The target is a ParE-like toxin from a type II ParDE toxin-antitoxin system of Bacteroidota, possibly a single domain of the full protein. Its site combines the N-terminal loop, a strand and nearby helices.

The target sequence: MIVFDFELNYFEEVERDIDEAKLWYYEQSPDTDLEERFAKAIKEIILKIQKNPFIYSPIFKNIRIAHPKIFPYGVHFYIEEDIKQITIVAILHNKQDRTKLKKRL

The starting binder, a nanobody: QLQLVETGGGLVKPGGSLRLSCVVSGFRSGNNNLAWVRQAPGKELEWVSDIDRLIEDTYYADSVKGRFTISTDNAKNTLYLQMSSLKPEDTAVYYCARGPGGNIERYKYWGQGTQVTVSS

Predicted complex (target, then binder):
Amino acid sequence: MIVFDFELNYFEEVERDIDEAKLWYYEQSPDTDLEERFAKAIKEIILKIQKNPFIYSPIFKNIRIAHPKIFPYGVHFYIEEDIKQITIVAILHNKQDRTKLKKRL
Amino acid sequence: QLQLVETGGGLVKPGGSLRLSCVVSGFRSGNNNLAWVRQAPGKELEWVSDIDRLIEDTYYADSVKGRFTISTDNAKNTLYLQMSSLKPEDTAVYYCARGPGGNIERYKYWGQGTQVTVSS
């Protein structure tokens, strides 16, 4: 049994972030596996965050960012070490204005 | 209010199959990890499987690996446990629960359970 030291928690908006990105990739290439590859890349980077969250330095306040391979997205999160919790707050395209993130915080 | 309701338990012969369902209502933001936990007669709670429903990341106890499959249907807010190649030692009350993955002591939300009996 794999036991992670930190548990994952998600802002409610993150499900929408994932769904919107997946839909966009599907619409760009409906006959390819691009949507599935995006979903896999997001899973992989979230698991890397869970395994070793401190390797990602804060970019402002206590928010850290990790980037999946290939895809131009950032997974934004913060750590609450005292309760062993990682909270994913946004999954945003690199070109998106940080205003969307700030409104969540 | 978060509610978890299990169904699909019953009596089955060794080698048989069952699919358990757990309807989840009252979702809130936060932890999206859903789990199956079982308690055999006279035994302690045993974690069986869990899933992070947002990234579809799944984990299984060694005792059920290859025989049980956890899944979700997010449109129906339903968690499933497909059990196959059932053995008498799988006899237990099966609970669905919500809490940190692999951390049964920290699970805050539990269903009432459904009885699975594997017997000749």

Numbering runs sequentially along each chain and follows no antibody scheme. Every structure and every verdict on binding here is computed rather than measured.

At the start, the binder's CDR1 lies along the target's strand. In CDR2, Asp52 and Leu54 meet target Tyr10, Arg53 pairs with target Glu15, and Ile55 and Asp57 rest on the target helix bearing Lys43 and Leu47. Framework residues Trp47 and Tyr59 cover target Met1 and Ile2, while Arg106 of CDR3 reaches target Glu7.

Which way does p.Glu56Asn shift affinity? Downward, by prediction, so the starting design remains the current lead. Binder Glu56, in CDR2, only grazes target Lys43, and the asparagine variant cannot be placed reliably on the target. A negative charge near that lysine may help even without a close contact.

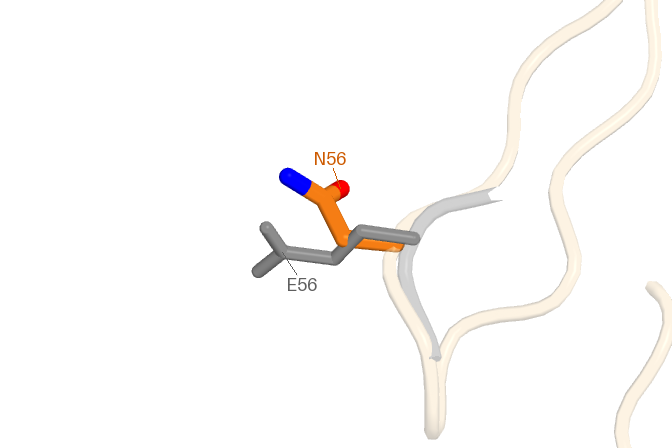
The p.Glu56Asn substitution, with the old side chain gray and the new one orange; target residues, blue in these close-ups, are too distant to appear here. The close-ups each come from a single predicted structure, whose polar contacts are dashed; only those that persist from model to model count as bonds in the text.

Does p.Tyr59Trp leave the target more firmly bound than the current lead does? No, less firmly, the prediction says. Binder Tyr59 lies against target Ile2, and with tryptophan there is no dependable model of the complex. The larger double ring may fit poorly beside the target's N-terminal loop.

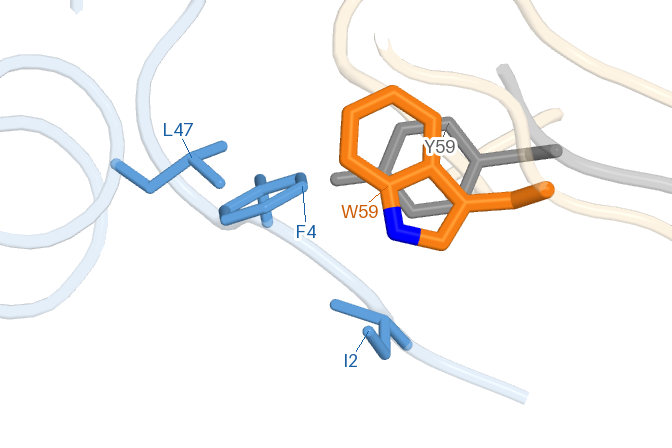
The p.Tyr59Trp substitution beside target Ile2, Phe4 and Leu47.

Is there any binding penalty from p.Pro100His? None; it brings a predicted bonus, and this variant becomes the current lead. Pro100, in CDR3, brushes target Glu7, while histidine makes no consistent contact. Elsewhere, binder Asn31 gains a hydrogen bond to target Glu7 and binder Asn32 settles against target Tyr10, although binder Arg106 loses its salt bridge. The benefit may be indirect, with the loops adjusting once the rigid proline is gone.

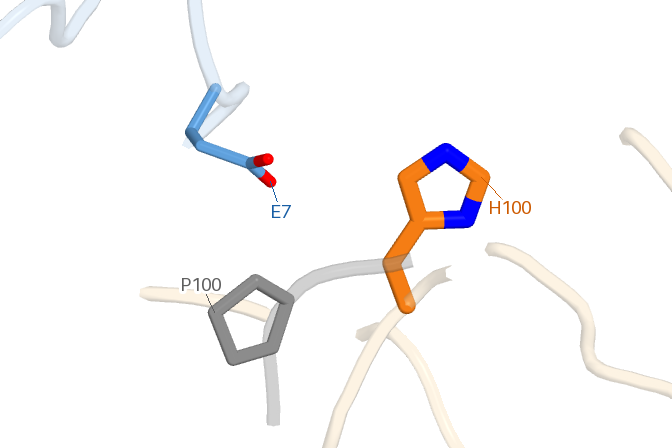
The p.Pro100His substitution near target Glu7, with the old binder laid onto the new pose.

Can the p.Asn31His/p.Ile55Gln variant out-bind the current lead? No, it is predicted to fall far short. Binder Asn31 hydrogen-bonds to target Glu7 and, through its backbone, to Asn9, while binder Ile55 nestles among target Lys43, Ile46 and Leu47. The variant has no trustworthy bound arrangement. Polar glutamine plausibly suits that largely greasy patch badly, but this trial cannot separate the two substitutions.

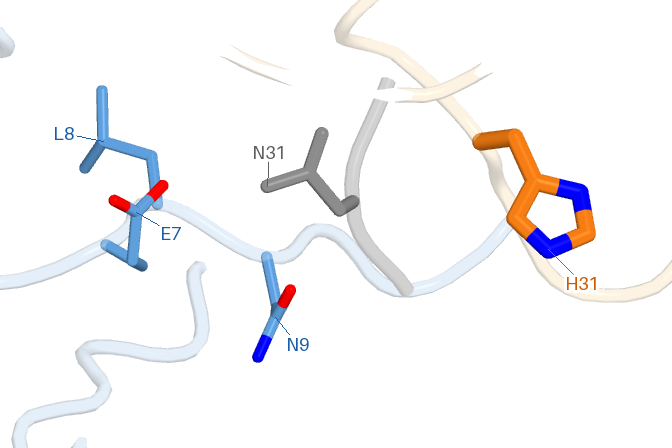
The p.Asn31His substitution near target Glu7, Leu8 and Asn9, with the variant laid onto the earlier design's pose.

In which direction would you expect p.Ser29Tyr/p.Asp52Ile to move affinity? Steeply downward, according to the prediction. Binder Ser29 only skims target Tyr10, whereas binder Asp52 both presses against it and hydrogen-bonds to it. Isoleucine cannot supply that side-chain bond, and a tyrosine may crowd CDR1. With the variant's placement uncertain, either could be responsible.

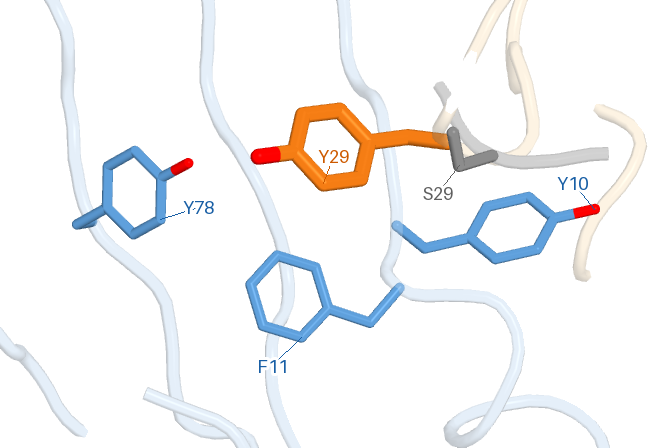
The p.Ser29Tyr substitution with target Tyr10, Phe11 and Tyr78.

Is the target held more firmly after p.Asn32Arg? No, the modelled hold is much weaker. Binder Asn32 sits against target Tyr10 in the current lead, and no convincing complex emerges with arginine. A long, charged side chain probably struggles to fit where a compact amide lies.

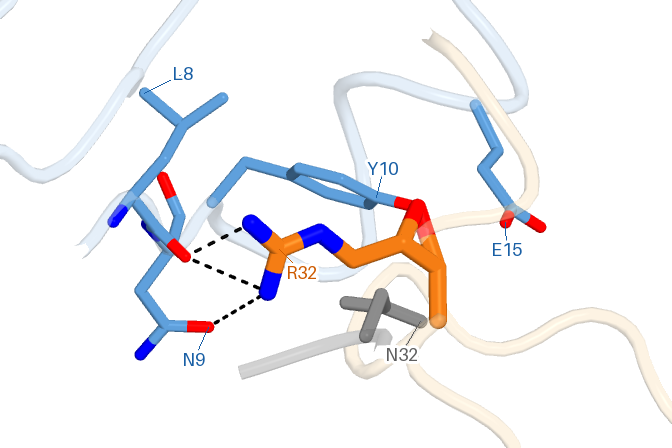
The p.Asn32Arg substitution among target Leu8, Asn9, Tyr10 and Glu15.

Does p.Arg28Thr/p.Gly30Arg carry a binding penalty? Yes, a penalty is predicted. Binder Arg28 has only a glancing contact with target Glu12, but binder Gly30 makes a backbone-to-backbone hydrogen bond with target Tyr10. Glycine may allow a loop shape that arginine resists, although the variant has no reliable pose and neither substitution is tested alone.

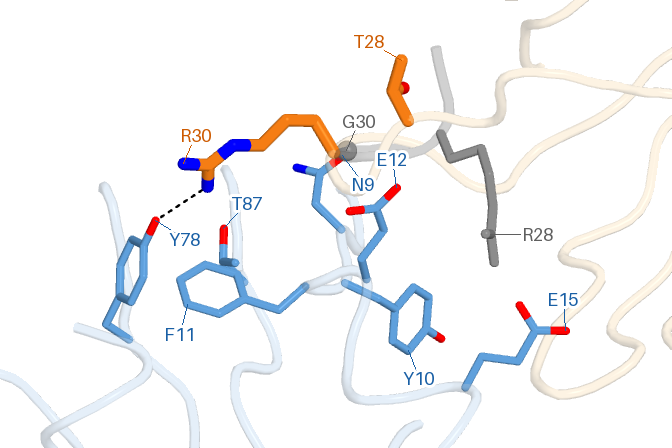
The p.Arg28Thr/p.Gly30Arg pair with nearby target residues, including Asn9, Tyr10, Phe11 and Glu12.

Can p.Leu54Ile/p.Glu56Asp out-bind the current lead? Yes, by prediction it can, and both substitutions are carried forward. Binder Ile54 lies against target Tyr10 and Glu15, just as leucine does. Binder Asp56 makes a backbone hydrogen bond to target Lys43, which glutamate hardly reaches. Keeping the chemistry while altering the shapes may let CDR2 sit better, though neither substitution can take the credit alone.

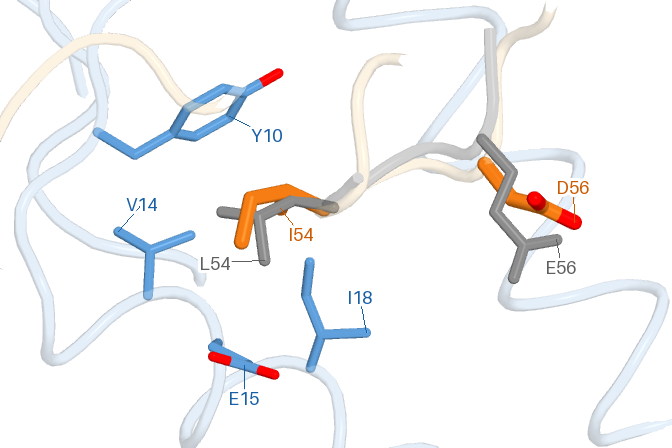
The p.Leu54Ile/p.Glu56Asp pair with target Tyr10, Val14, Glu15 and Ile18.

Where does affinity go with p.Arg28Asn/p.Asn31Ser? It is expected to drop sharply. In the current lead, binder Arg28 now leans on target Glu12 and forms a salt bridge with it, while the backbone of binder Asn31 bonds to target Asn9. The variant's contacts cannot be read with confidence. Asparagine lacks the charge for that bridge, and serine might also unsettle the loop.

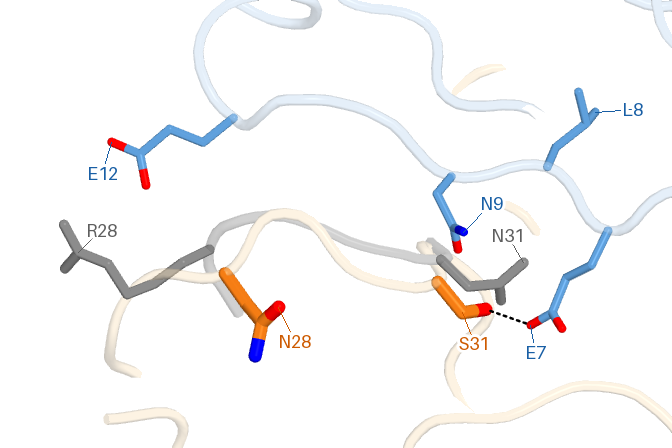
The p.Arg28Asn/p.Asn31Ser pair with target Glu7, Leu8, Asn9 and Glu12.

Do you think p.Arg53Asp tightens the grip on the target? No, the predicted grip is far looser. Binder Arg53 forms a salt bridge with target Glu15, and the aspartate variant finds no clear way to sit on the target. The likely reason is charge reversal, which replaces an attracting pair with two acids that repel.

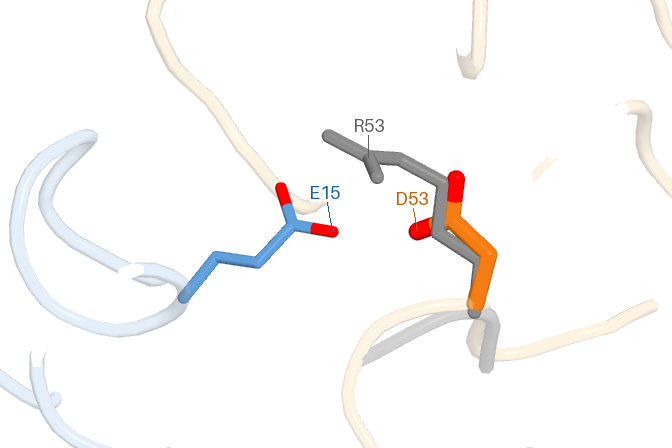
The p.Arg53Asp substitution beside target Glu15.

Is there a price in binding for p.Arg28Thr/p.His100Gly? Yes, the computed price is heavy. Threonine cannot keep the salt bridge from binder Arg28 to target Glu12. Glycine removes the ring of binder His100, which in the current lead rests on target Phe4. Both losses could matter, but there is no dependable structure of the variant to consult.

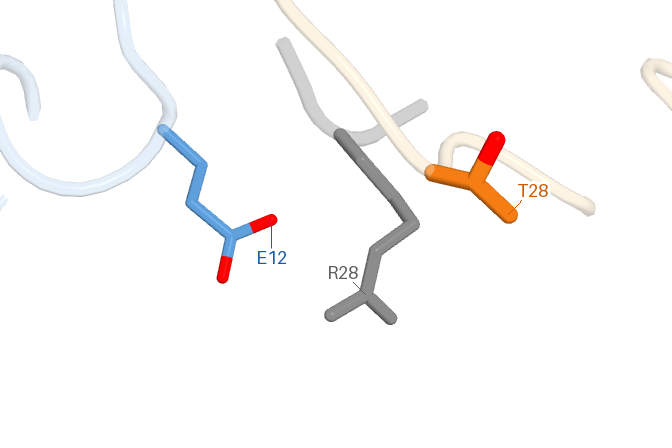
The p.Arg28Thr substitution near target Glu12, with the variant laid onto the earlier design's pose.

Can the p.Asn33Arg variant beat the current lead? Yes, by a wide predicted margin, and it takes over as the current lead. Asn33, in CDR1, scarcely meets target Leu8, whereas arginine lies against target Phe4. Its length and flat, positively charged tip plausibly suit an aromatic ring. Binder Ser29 and His100 also gain hydrogen bonds to the target backbone, at Glu12 and Ile2 respectively. The improvement comes despite two lost salt bridges, from binder Arg28 to target Glu12 and from binder Asp57 to target Lys43.

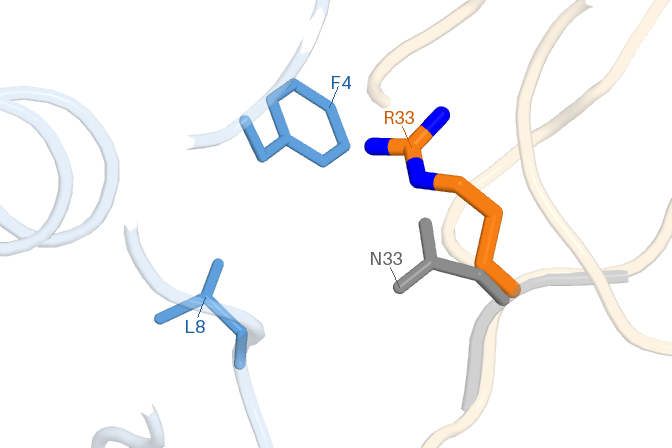
The p.Asn33Arg substitution with target Phe4 and Leu8.

Does p.Arg33Leu/p.Asp52Tyr send affinity up or down? Far down, in the prediction. The pair replaces both the binder arginine on target Phe4 and the binder aspartate bonded to target Tyr10, and no credible pose results. Leucine may be too short for the first role and tyrosine too bulky for the second, but their effects are not separated.

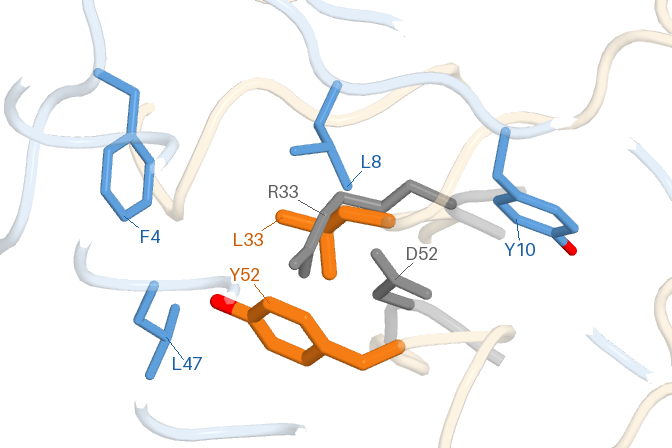
The p.Arg33Leu/p.Asp52Tyr pair with target Phe4, Leu8, Tyr10 and Leu47.

Would p.Asp57Phe/p.Tyr59Arg hold the target more firmly? No, it is expected to hold much less firmly. Binder Asp57 touches target Leu47, and binder Tyr59 now covers both Ile2 and Phe4 of the target. Arginine may be a poor replacement on that nonpolar surface, and phenylalanine, though chemically suited to leucine, may lack room. The variant's pose is too uncertain to settle the matter.

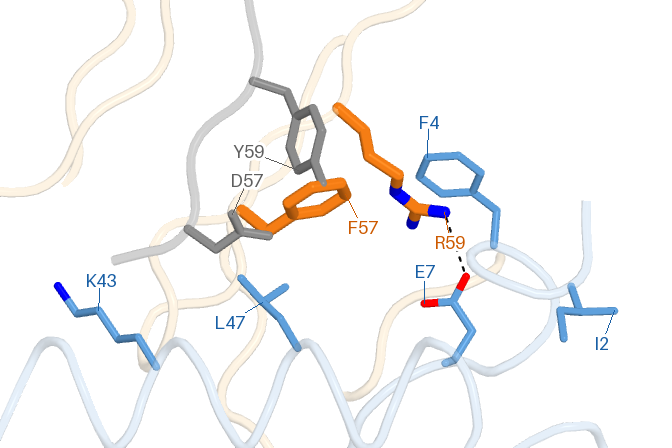
The p.Asp57Phe/p.Tyr59Arg pair with target Ile2, Phe4, Glu7, Lys43 and Leu47.

Any binding penalty from p.Arg33Phe/p.Tyr59Phe? Yes, a large one is predicted. Binder Phe33 misses target Phe4 and only brushes Leu8, while binder Phe59 keeps no stable contact. The hydrogen bonds from binder Ser29 and Asn31 disappear, as does the contact of binder Asp57 with target Leu47. Aromatic rings alone seem insufficient for this pair of positions, though the cost of losing the tyrosine hydroxyl is not isolated.

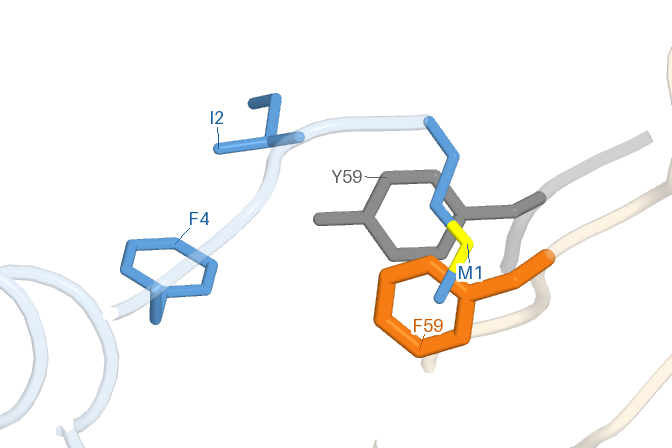
The p.Tyr59Phe substitution with target Met1, Ile2 and Phe4.

Can p.Tyr59Met out-bind the current lead? No, its predicted binding falls far behind. Methionine fails to keep the tyrosine's contacts with target Ile2 and Phe4, and the binder shifts. Its Asp57 regains the salt bridge to target Lys43, but its Arg33 leaves target Phe4, and its Ser29 and Asn31 lose their hydrogen bonds. This single substitution suggests that Tyr59 helps position the whole interface.

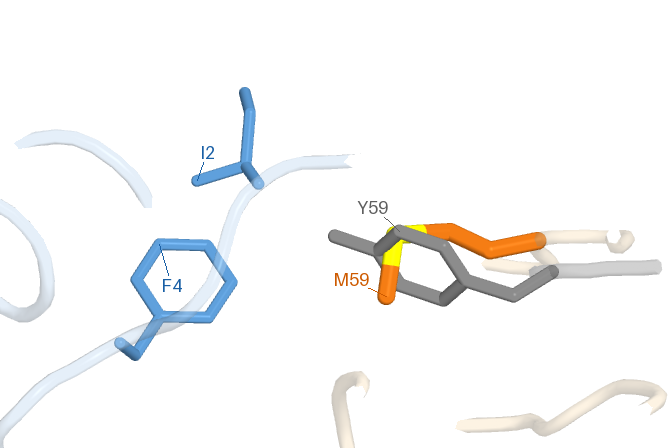
The p.Tyr59Met substitution beside target Ile2 and Phe4.

Which way does p.Arg33Gly/p.Tyr59Asn move affinity? Downward, by prediction, so the current lead stands. Binder Gly33 loses the arginine's contact with target Phe4, and binder Asn59 trades target Ile2 and Phe4 for a faint touch on Met1. The binder shifts, and its Ser29, Asn31 and His100 lose their existing hydrogen bonds. In exchange, its Asp57 pairs with target Lys43, and the backbones of its His100 and Gly101 bond to target Glu7 and Phe4 respectively, which may cushion the loss.

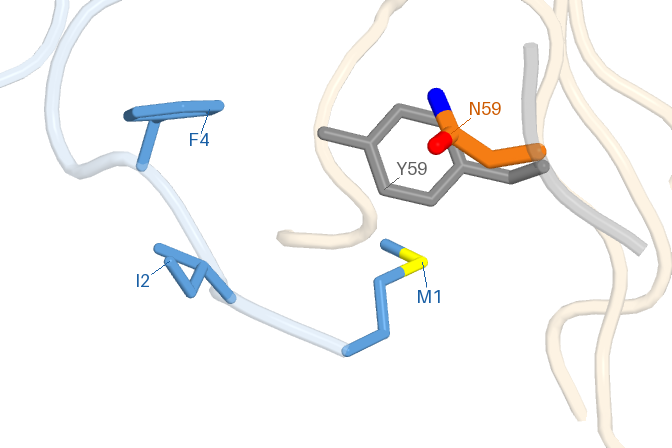
The p.Tyr59Asn substitution with target Met1, Ile2 and Phe4.

The best design overall carries p.Asn33Arg/p.Leu54Ile/p.Glu56Asp/p.Pro100His. Its interface is modelled with confidence, and it is predicted to bind far better than the start.

Its sequence: QLQLVETGGGLVKPGGSLRLSCVVSGFRSGNNRLAWVRQAPGKELEWVSDIDRIIDDTYYADSVKGRFTISTDNAKNTLYLQMSSLKPEDTAVYYCARGHGGNIERYKYWGQGTQVTVSS

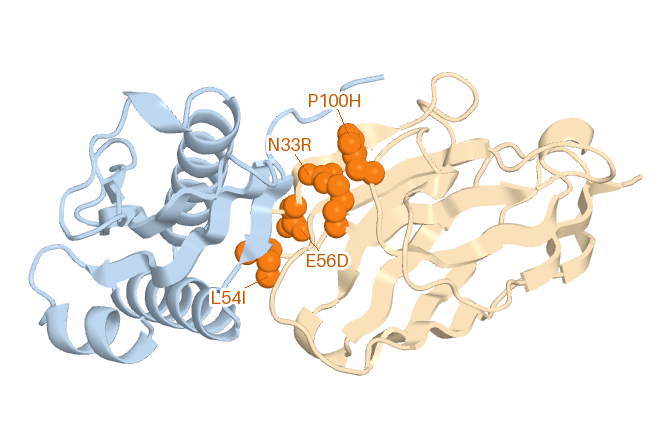
The whole final complex, with the target pale blue, the binder pale orange and the side chains that differ from the start as orange spheres.

So what does this target want from a binder? At its N-terminal loop, the predictions favor binder Arg33, Tyr59 and His100 gathered around target Phe4, with the latter two also engaging Ile2. Each of these three choices is supported by a single substitution. Binder Trp47 covers target Met1, though no trial tests it.

Along the strand and adjoining helix, the predictions favor compact binder residues at positions 29 to 32, with Ser29, Gly30 and Asn31 making hydrogen bonds that involve backbone atoms. They also favor binder Asp52 bonded to target Tyr10 and a positive Arg53 opposite target Glu15. The rest of CDR2 does best with branched hydrophobic residues at 54 and 55 and short acids at 56 and 57, although that evidence comes mostly from paired substitutions.

The predictions argue against reversing the charge at binder position 53, putting a neutral amide at 56, crowding position 32 or replacing Tyr59, even with another aromatic residue. They also caution against collecting salt bridges for their own sake, since the favored design gives some up while gaining contact with target Phe4 and the target's backbone.